Tuning a minibinder against a Foxtail mosaic virus helicase domain

The target is the helicase ATP-binding domain of the RNA replication protein from Foxtail mosaic virus.

Target sequence: DVMAGKTGAILKQQPFEWKTTLKRKTKEEPKEIHLAVLHGAGGSGKSYALQEFMRNNSDTPITVILPTNELRADWKKKLPAHDKDTFMTYENALLCPRGDIFIMDDYTKLPRGYIEAFVQNAPALSLLILTGDPNQAEHFETTEDNEINSLAPASVVFGKFSRYHI

Starting binder: ELKFELLSAKAGYGEPGKRPDSIEIEAKDEKGEIYSLNLAKLPGLIKDEKELSDLFEELREVANDEEKFYKTIAKILTVLLKQ

The predicted pose of the binder on its target:
């Protein structure tokens, strides 16, 4: 039936198949990636837990990727001892994905396919931490180019790591 | 100022007799909203089972104090990072 067909097509666009397309770049053995997903309603302290984690591990290089400059400024205010390059908007992070540990806060606001592309484009990546509310509205795409629109929303791709379902 | 009820905090096993390779934490606030932390299967396995188990019990003990709850989550992440 129609929903099963769409589910099958979405699964064939699996985000980890994006990283396996590294065949075009090299035959090198891909680095193993660990994924942690924190879900909870908006206004919860999910960011606070991660900020406390970073505060307690200030000698560990971690990059925080934010969907907006407003969130970026808030994280910088909360973690003033961290280097200014620790906190990046998602566009800038994709251009220069250096490091092996990343946090993506409010990940459901990121465009479809962004996380998959980041994973494919970040060869040193070993740990990705996502936090967000899978029940919030996804990022709206207004482009007439439908290549990105054929991809599953981030909340669909990564929401399976939570018992809280839509 | 949220108060949580810890619904589960456990490590998962991919194979009996082996060290755990995943973590699931789930809690509910007083409005009924669900919060979760899930780690995908970790190929390096969780090495310090006792420290993690003690932190799961701490998480239950402090669930009604939002700040302590989040600080305990941060400790759990720290244990996992250092393995």
């Amino acid at each position: 039936d129609v929903m099963a067909g769409k589910t099958g097509a979405i699964l064939k666009q699996q985000p980890f198949e994006w990283k396996t397309t590294l065949k075009r770049k090299t035959k090198e053995e891909p680095k193993e990636i660990h994924l942690a997903v924190l879900h909870g309603a908006g206004g919860s302290g999910k960011s606070y837990a991660l900020q406390e984690f970073m505060r307690n591990n200030s000698d560990t290089p971690i990059t925080v990727i934010l969907p907006t400059n407003e969130l970026r400024a808030d994280w910088k205010k909360k973690l003033p001892a961290h280097d200014k390059d620790t906190f990046m908007t998602y566009e800038n992070a994709l251009l220069c994905p250096r490091g092996d540990i990343f946090i993506m806060d409010d990940y459901t606001k990121l465009p479809r396919g962004y996380i998959e592309a980041f994973v494919q484009n970040a060869p040193a990546l070993s740990l990705l931490i996502l936090t967000g509310d899978p029940n919030q509205a996804e990022h709206f795409e207004t482009t007439e180019d439908n290549e990105i629109n054929s991809l599953a929303p981030a909340s669909v791709v990564f929401g399976k790591f939570s018992r809280y379902h839509i | 100022e949220l108060k949580f009820e810890l619904l589960s905090a456990k490590a998962g096993y991919g194979e009996p007799g082996k060290r755990p390779d995943s973590i699931e934490i789930e809690a509910k606030d007083e409005k009924g909203e669900i919060y979760s932390l899930n780690l995908a299967k970790l190929p390096g396995l969780i090495k310090d089972e006792k420290e993690l188990s003690d932190l799961f019990e701490e998480l239950r003990e402090v669930a009604n104090d939002e700040e302590k709850f989040y600080k305990t989550i941060a400790k759990i992440l720290t244990v996992l990072l250092k393995q």

All structures and binding changes here are computed predictions, not laboratory observations.

1. N38I, L42V, P43N and L81E together: predicted to be a neutral change. Binder Ile38 keeps the backbone hydrogen bond with target Val37 but loses asparagine's bond to the backbone of target Phe161. The binder's loop residues trade partners: on the target, position 42 moves from His34 to Leu22 and Ile33, position 43 from Glu32 to Lys23 and Pro30, and position 81 from around Phe53 to Ile101 and Leu127. Gains and losses may cancel, and the starting design stays.

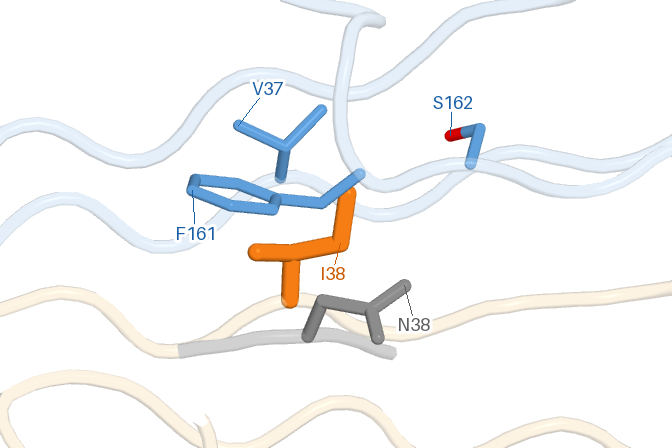
N38I, with the old side chain in gray, the new one in orange, and target Val37, Phe161 and Ser162 in blue. These views use one predicted model apiece and draw its polar contacts as dashes; the text goes by what most predictions agree on, which may be fewer bonds.

2. In the A74Y mutant, predicted recognition of the target is poorer than in the starting design. Ala74, on the binder's second helix, sits against target Glu52 and Phe53. The mutant cannot be placed reliably, so it is only an inference that a tyrosine ring is too bulky here.

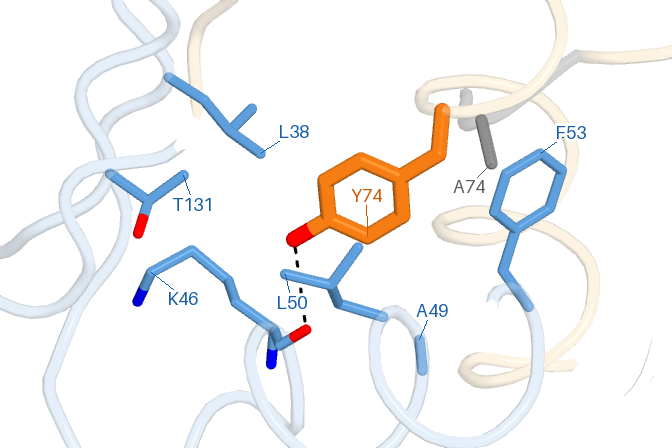
A74Y, with the old binder laid onto the new pose, beside target Leu38, Lys46, Ala49, Leu50 and Phe53.

3. Incorporating I34Y, Y35N, P43E and K71Y is expected to reduce affinity sharply. On the target, the original residues touch Tyr164, Gly40 and Ser44, Glu32, and Glu52, respectively. No dependable binding arrangement emerges afterward. Disturbing strand, loop and helix at once may be too much, but no single swap can be blamed.

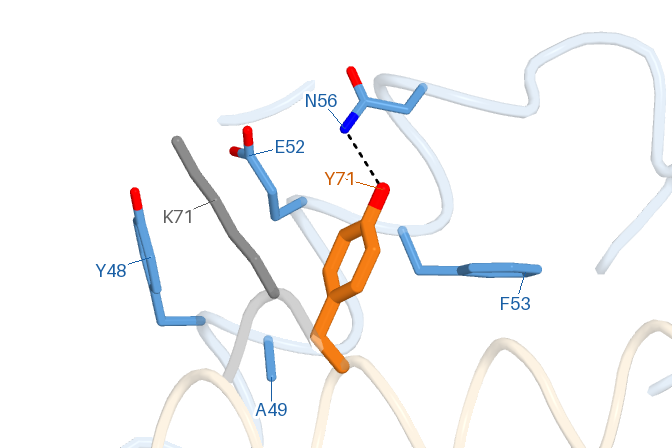
K71Y near target Tyr48, Glu52, Phe53 and Asn56.

4. Y35T, N38K, K71R and T78N together: a worse binder, by prediction. Beforehand, binder Tyr35 rests on target Gly40 and Ser44, Asn38 bonds to target Val37 and Phe161, Lys71 meets target Glu52, and Thr78 bonds to target Asn57. The new contacts are uncertain. Losing an aromatic ring or placing a charge beside target Phe161 could hurt, though neither is tested alone.

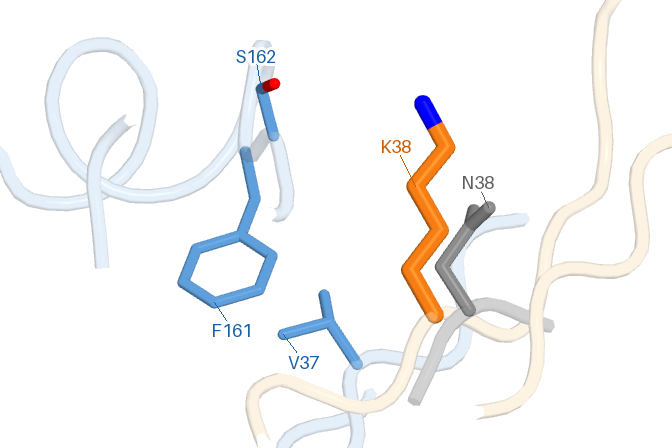
N38K beside target Val37, Phe161 and Ser162.

5. In the D29N mutant, modelled recognition is poorer than in the starting design. Asp29, on the binder's second strand, has no lasting contact with the target, and the mutant's placement is unresolved. The swap removes a negative charge, but the contacts do not explain the loss.

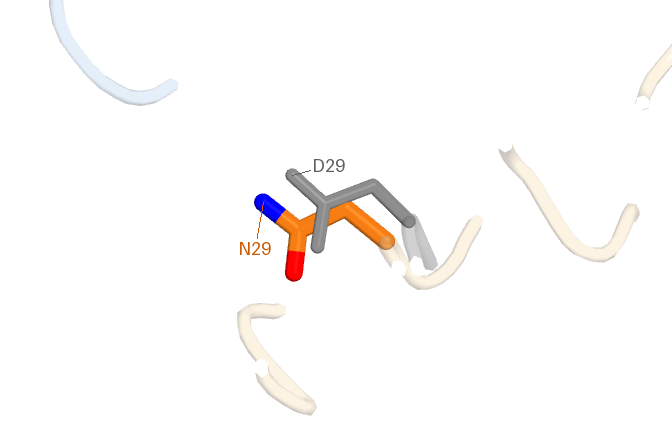
D29N, with no target residue close enough to draw.

6. Incorporating E26D probably reduces predicted affinity. Glu26, also on the binder's second strand, forms a salt bridge with target Arg163, whereas Asp26 lies against target Tyr164. Aspartate keeps the charge but is one carbon shorter, so it may simply fail to reach.

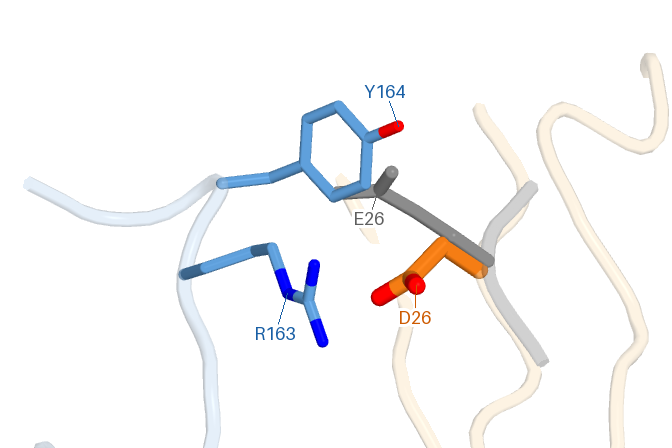
E26D beside target Arg163 and Tyr164.

7. S36Y: probably a worse binder, as modelled. On the binder's third strand, position 36 keeps its backbone pairing with target His39, while its other hydrogen bond moves from target Ser162 to His39. The binder shifts, and its Asn38 loses hold of target Phe161, suggesting that fitting the ring has a cost in this setting. The starting sequence remains the best design so far.

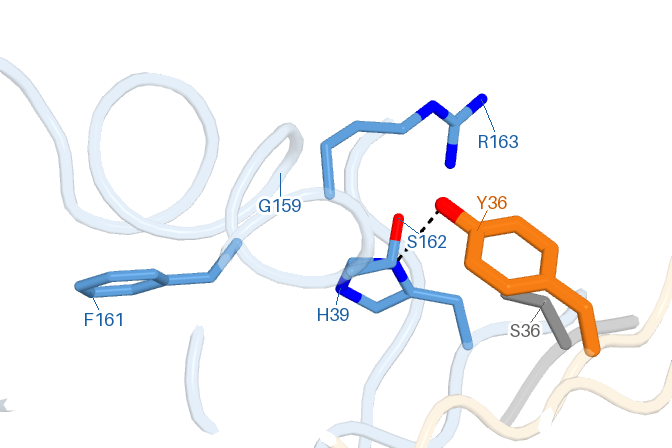
S36Y among target His39, Phe161, Ser162 and Arg163.

8. In the N38V mutant, predicted recognition is greatly improved over the best design so far. Binder Val38 retains the backbone pairing with target Val37 and the contact with target Phe161, giving up the hydrogen bond to the latter's backbone. Valine favors strands and offers a nonpolar surface to the aromatic ring, which plausibly outweighs that bond. The similar isoleucine brought no net gain in mutant 1, where accompanying swaps may have masked a benefit. N38V is carried forward.

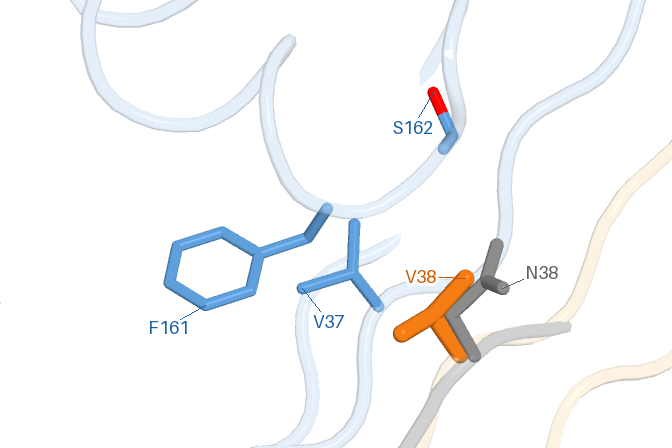
N38V beside target Val37, Phe161 and Ser162.

9. Incorporating Y70N is predicted to boost affinity. Like tyrosine, Asn70 on the binder's second helix nestles against target Gly45, Tyr48 and Ala49, and it adds a hydrogen bond to the backbone of target Ser44. Glycine-rich loops such as this one tend to expose backbone groups, which may suit a short polar side chain. Y70N is kept.

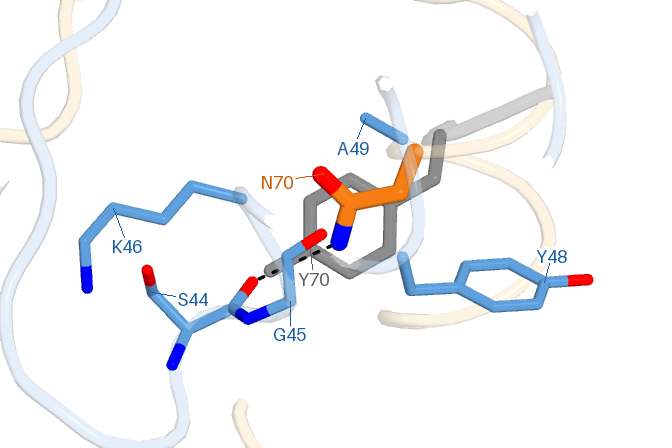
Y70N near target Ser44, Gly45, Tyr48 and Ala49.

10. E66H: computed to be a neutral change. Glu66, on the same binder helix, touches target Ser44 and bonds to the backbone of target Gly45. Histidine extends the backbone bonding to target Gly43 and Ser44, but the binder's loop at positions 41 to 45 loses contact with target His34, perhaps offsetting the gain. The swap is not retained.

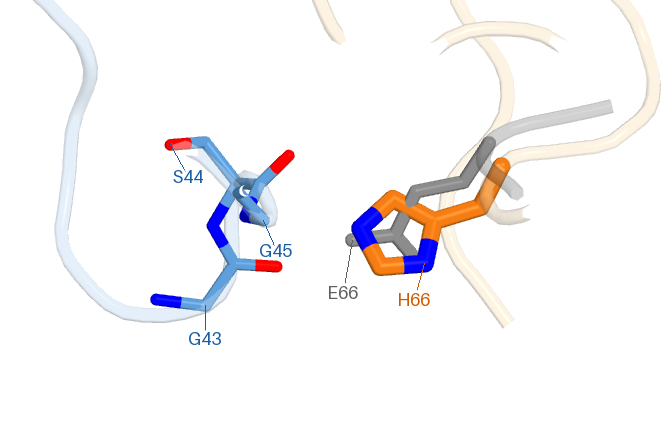
E66H beside target Gly43, Ser44 and Gly45.

11. In the mutant carrying G14E, Y35F, L45F and T72V, predicted recognition is about equal to that of the best design so far. Binder Phe35 still touches target Leu38 and Ser44 and adds Lys46, hinting that the tyrosine hydroxyl is dispensable. Binder Glu14 newly reaches target Ile166, position 45 lets go of target His34, and position 72 has no stable contact either way. None is kept.

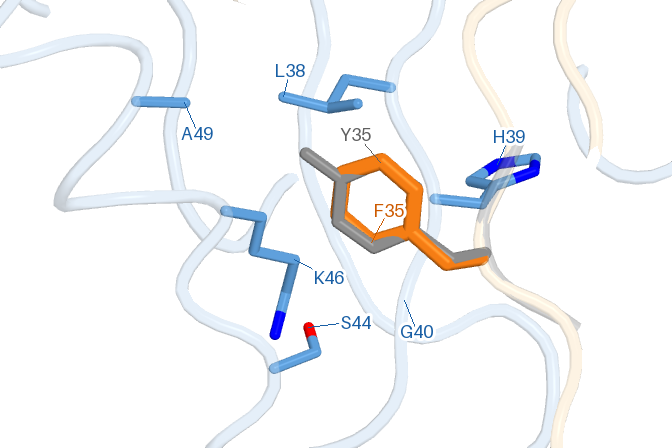
Y35F among target Leu38, Gly40, Ser44 and Lys46.

12. Incorporating E30N, L39A, K41G and L45F is expected to raise affinity. Binder Ala39 and Phe45 preserve the leucines' contacts with target Ala36 and His34, respectively. Binder Gly41 only grazes target Thr21 and His34, where lysine made a backbone hydrogen bond to His34, and position 30 still has no regular partner. Elsewhere, binder Leu42 gains target Glu32, and binder Leu77 gains target Leu50. Smaller side chains may let the binder settle more closely, but the credit belongs to the group, and all four swaps are carried forward.

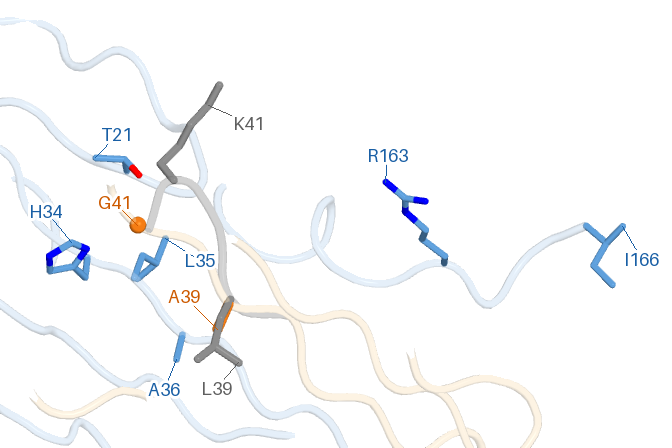
K41G and L39A with target Thr21, His34, Leu35 and Ala36.

13. S36Y, now in the updated binder: a neutral change, by prediction. Binder Tyr36 keeps serine's backbone pairing with target His39, bonds to target Gln14, and lies along target Phe161, Ser162 and Arg163. The added contacts bring no clear benefit, so serine stays. Comparison with mutant 7 suggests that a swap's cost depends on the surrounding sequence.

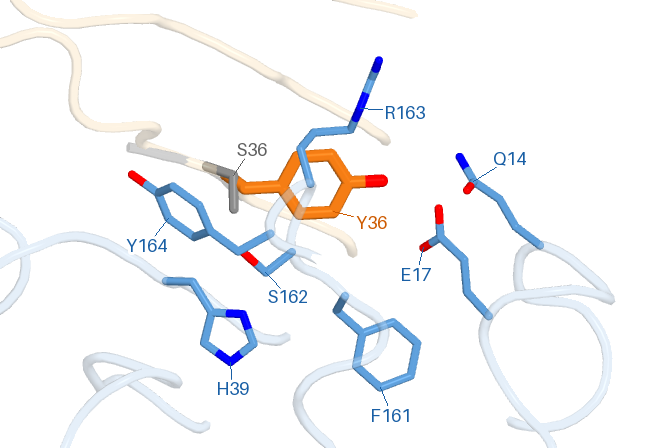
S36Y among target Gln14, His39, Phe161, Ser162 and Arg163.

14. In the F45T mutant, modelled recognition roughly matches that of the best design so far. Phe45 in the binder's loop leans on target His34, while threonine finds no consistent partner. The ring therefore seems dispensable, and L45F is unlikely to have driven the gain in mutant 12. Phenylalanine stays.

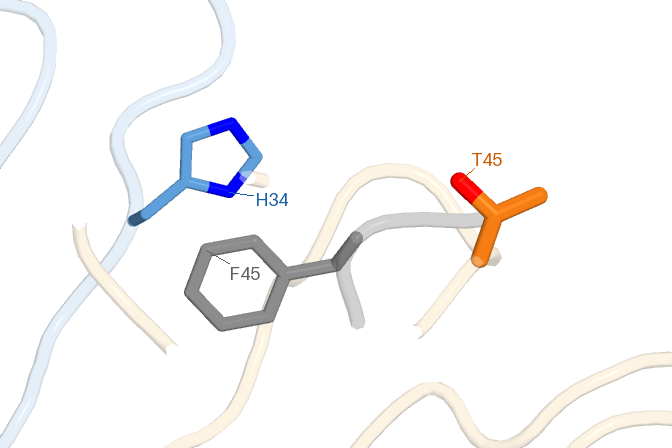
F45T beside target His34.

15. Incorporating E33F is predicted to leave affinity about the same. On the binder's third strand, Phe33 keeps glutamate's contact with target Ala41 and adds target His165 and Ile166. These lie at the end of the modelled chain, where extra packing may be worth little. The swap is not kept.

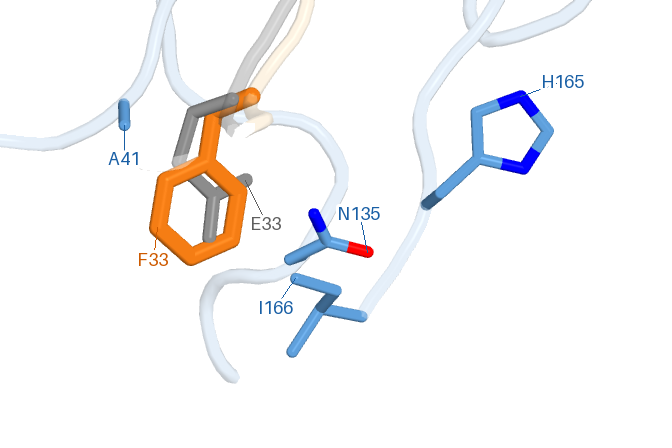
E33F near target Ala41, Asn135, His165 and Ile166.

The best design overall is mutant 12, which carries E30N, N38V, L39A, K41G, L45F and Y70N. It is predicted to bind far better than the start, and its interface is modelled with confidence.

Final binder: ELKFELLSAKAGYGEPGKRPDSIEIEAKDNKGEIYSLVAAGLPGFIKDEKELSDLFEELREVANDEEKFNKTIAKILTVLLKQ

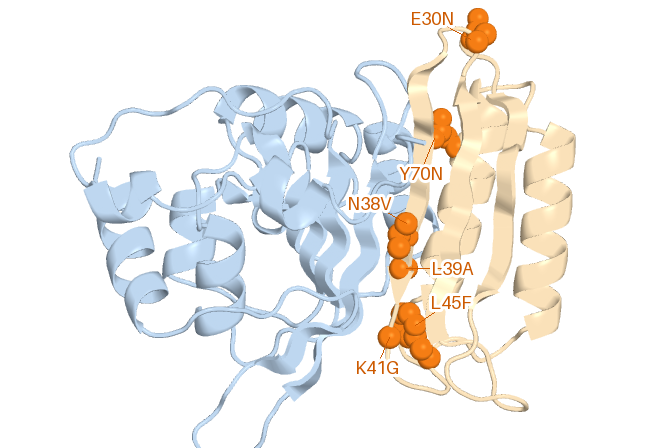
The final complex, with the target in pale blue, the binder in pale orange, and side chains that differ from the start as orange spheres.

The predictions favor a binder that grips this target with a strand and a helix. Along the strand, binder positions 36, 38 and 40 pair backbone to backbone with target His39, Val37 and Leu35. The clearest preference is for a compact, nonpolar, branched valine at 38, against target Phe161. Serine suffices at 36, alanine is accepted at 39, and either tyrosine or phenylalanine appears to serve at 35.

On the helix, the predictions favor a short, polar asparagine at 70, bonding to the backbone of target Ser44, and a small alanine over tyrosine at 74. The binder's nonpolar Ile73, Leu77 and nearby Leu81 cover target Ala49, Leu50 and Phe53, while binder Thr78 bonds to target Asn57.

The predictions argue against bulk at binder position 74, asparagine at 29, probably a shorter acid at 26, and the combined strand and helix swaps of mutants 3 and 4. Extra contacts from positions 33, 36 or 66 do not by themselves improve predicted binding.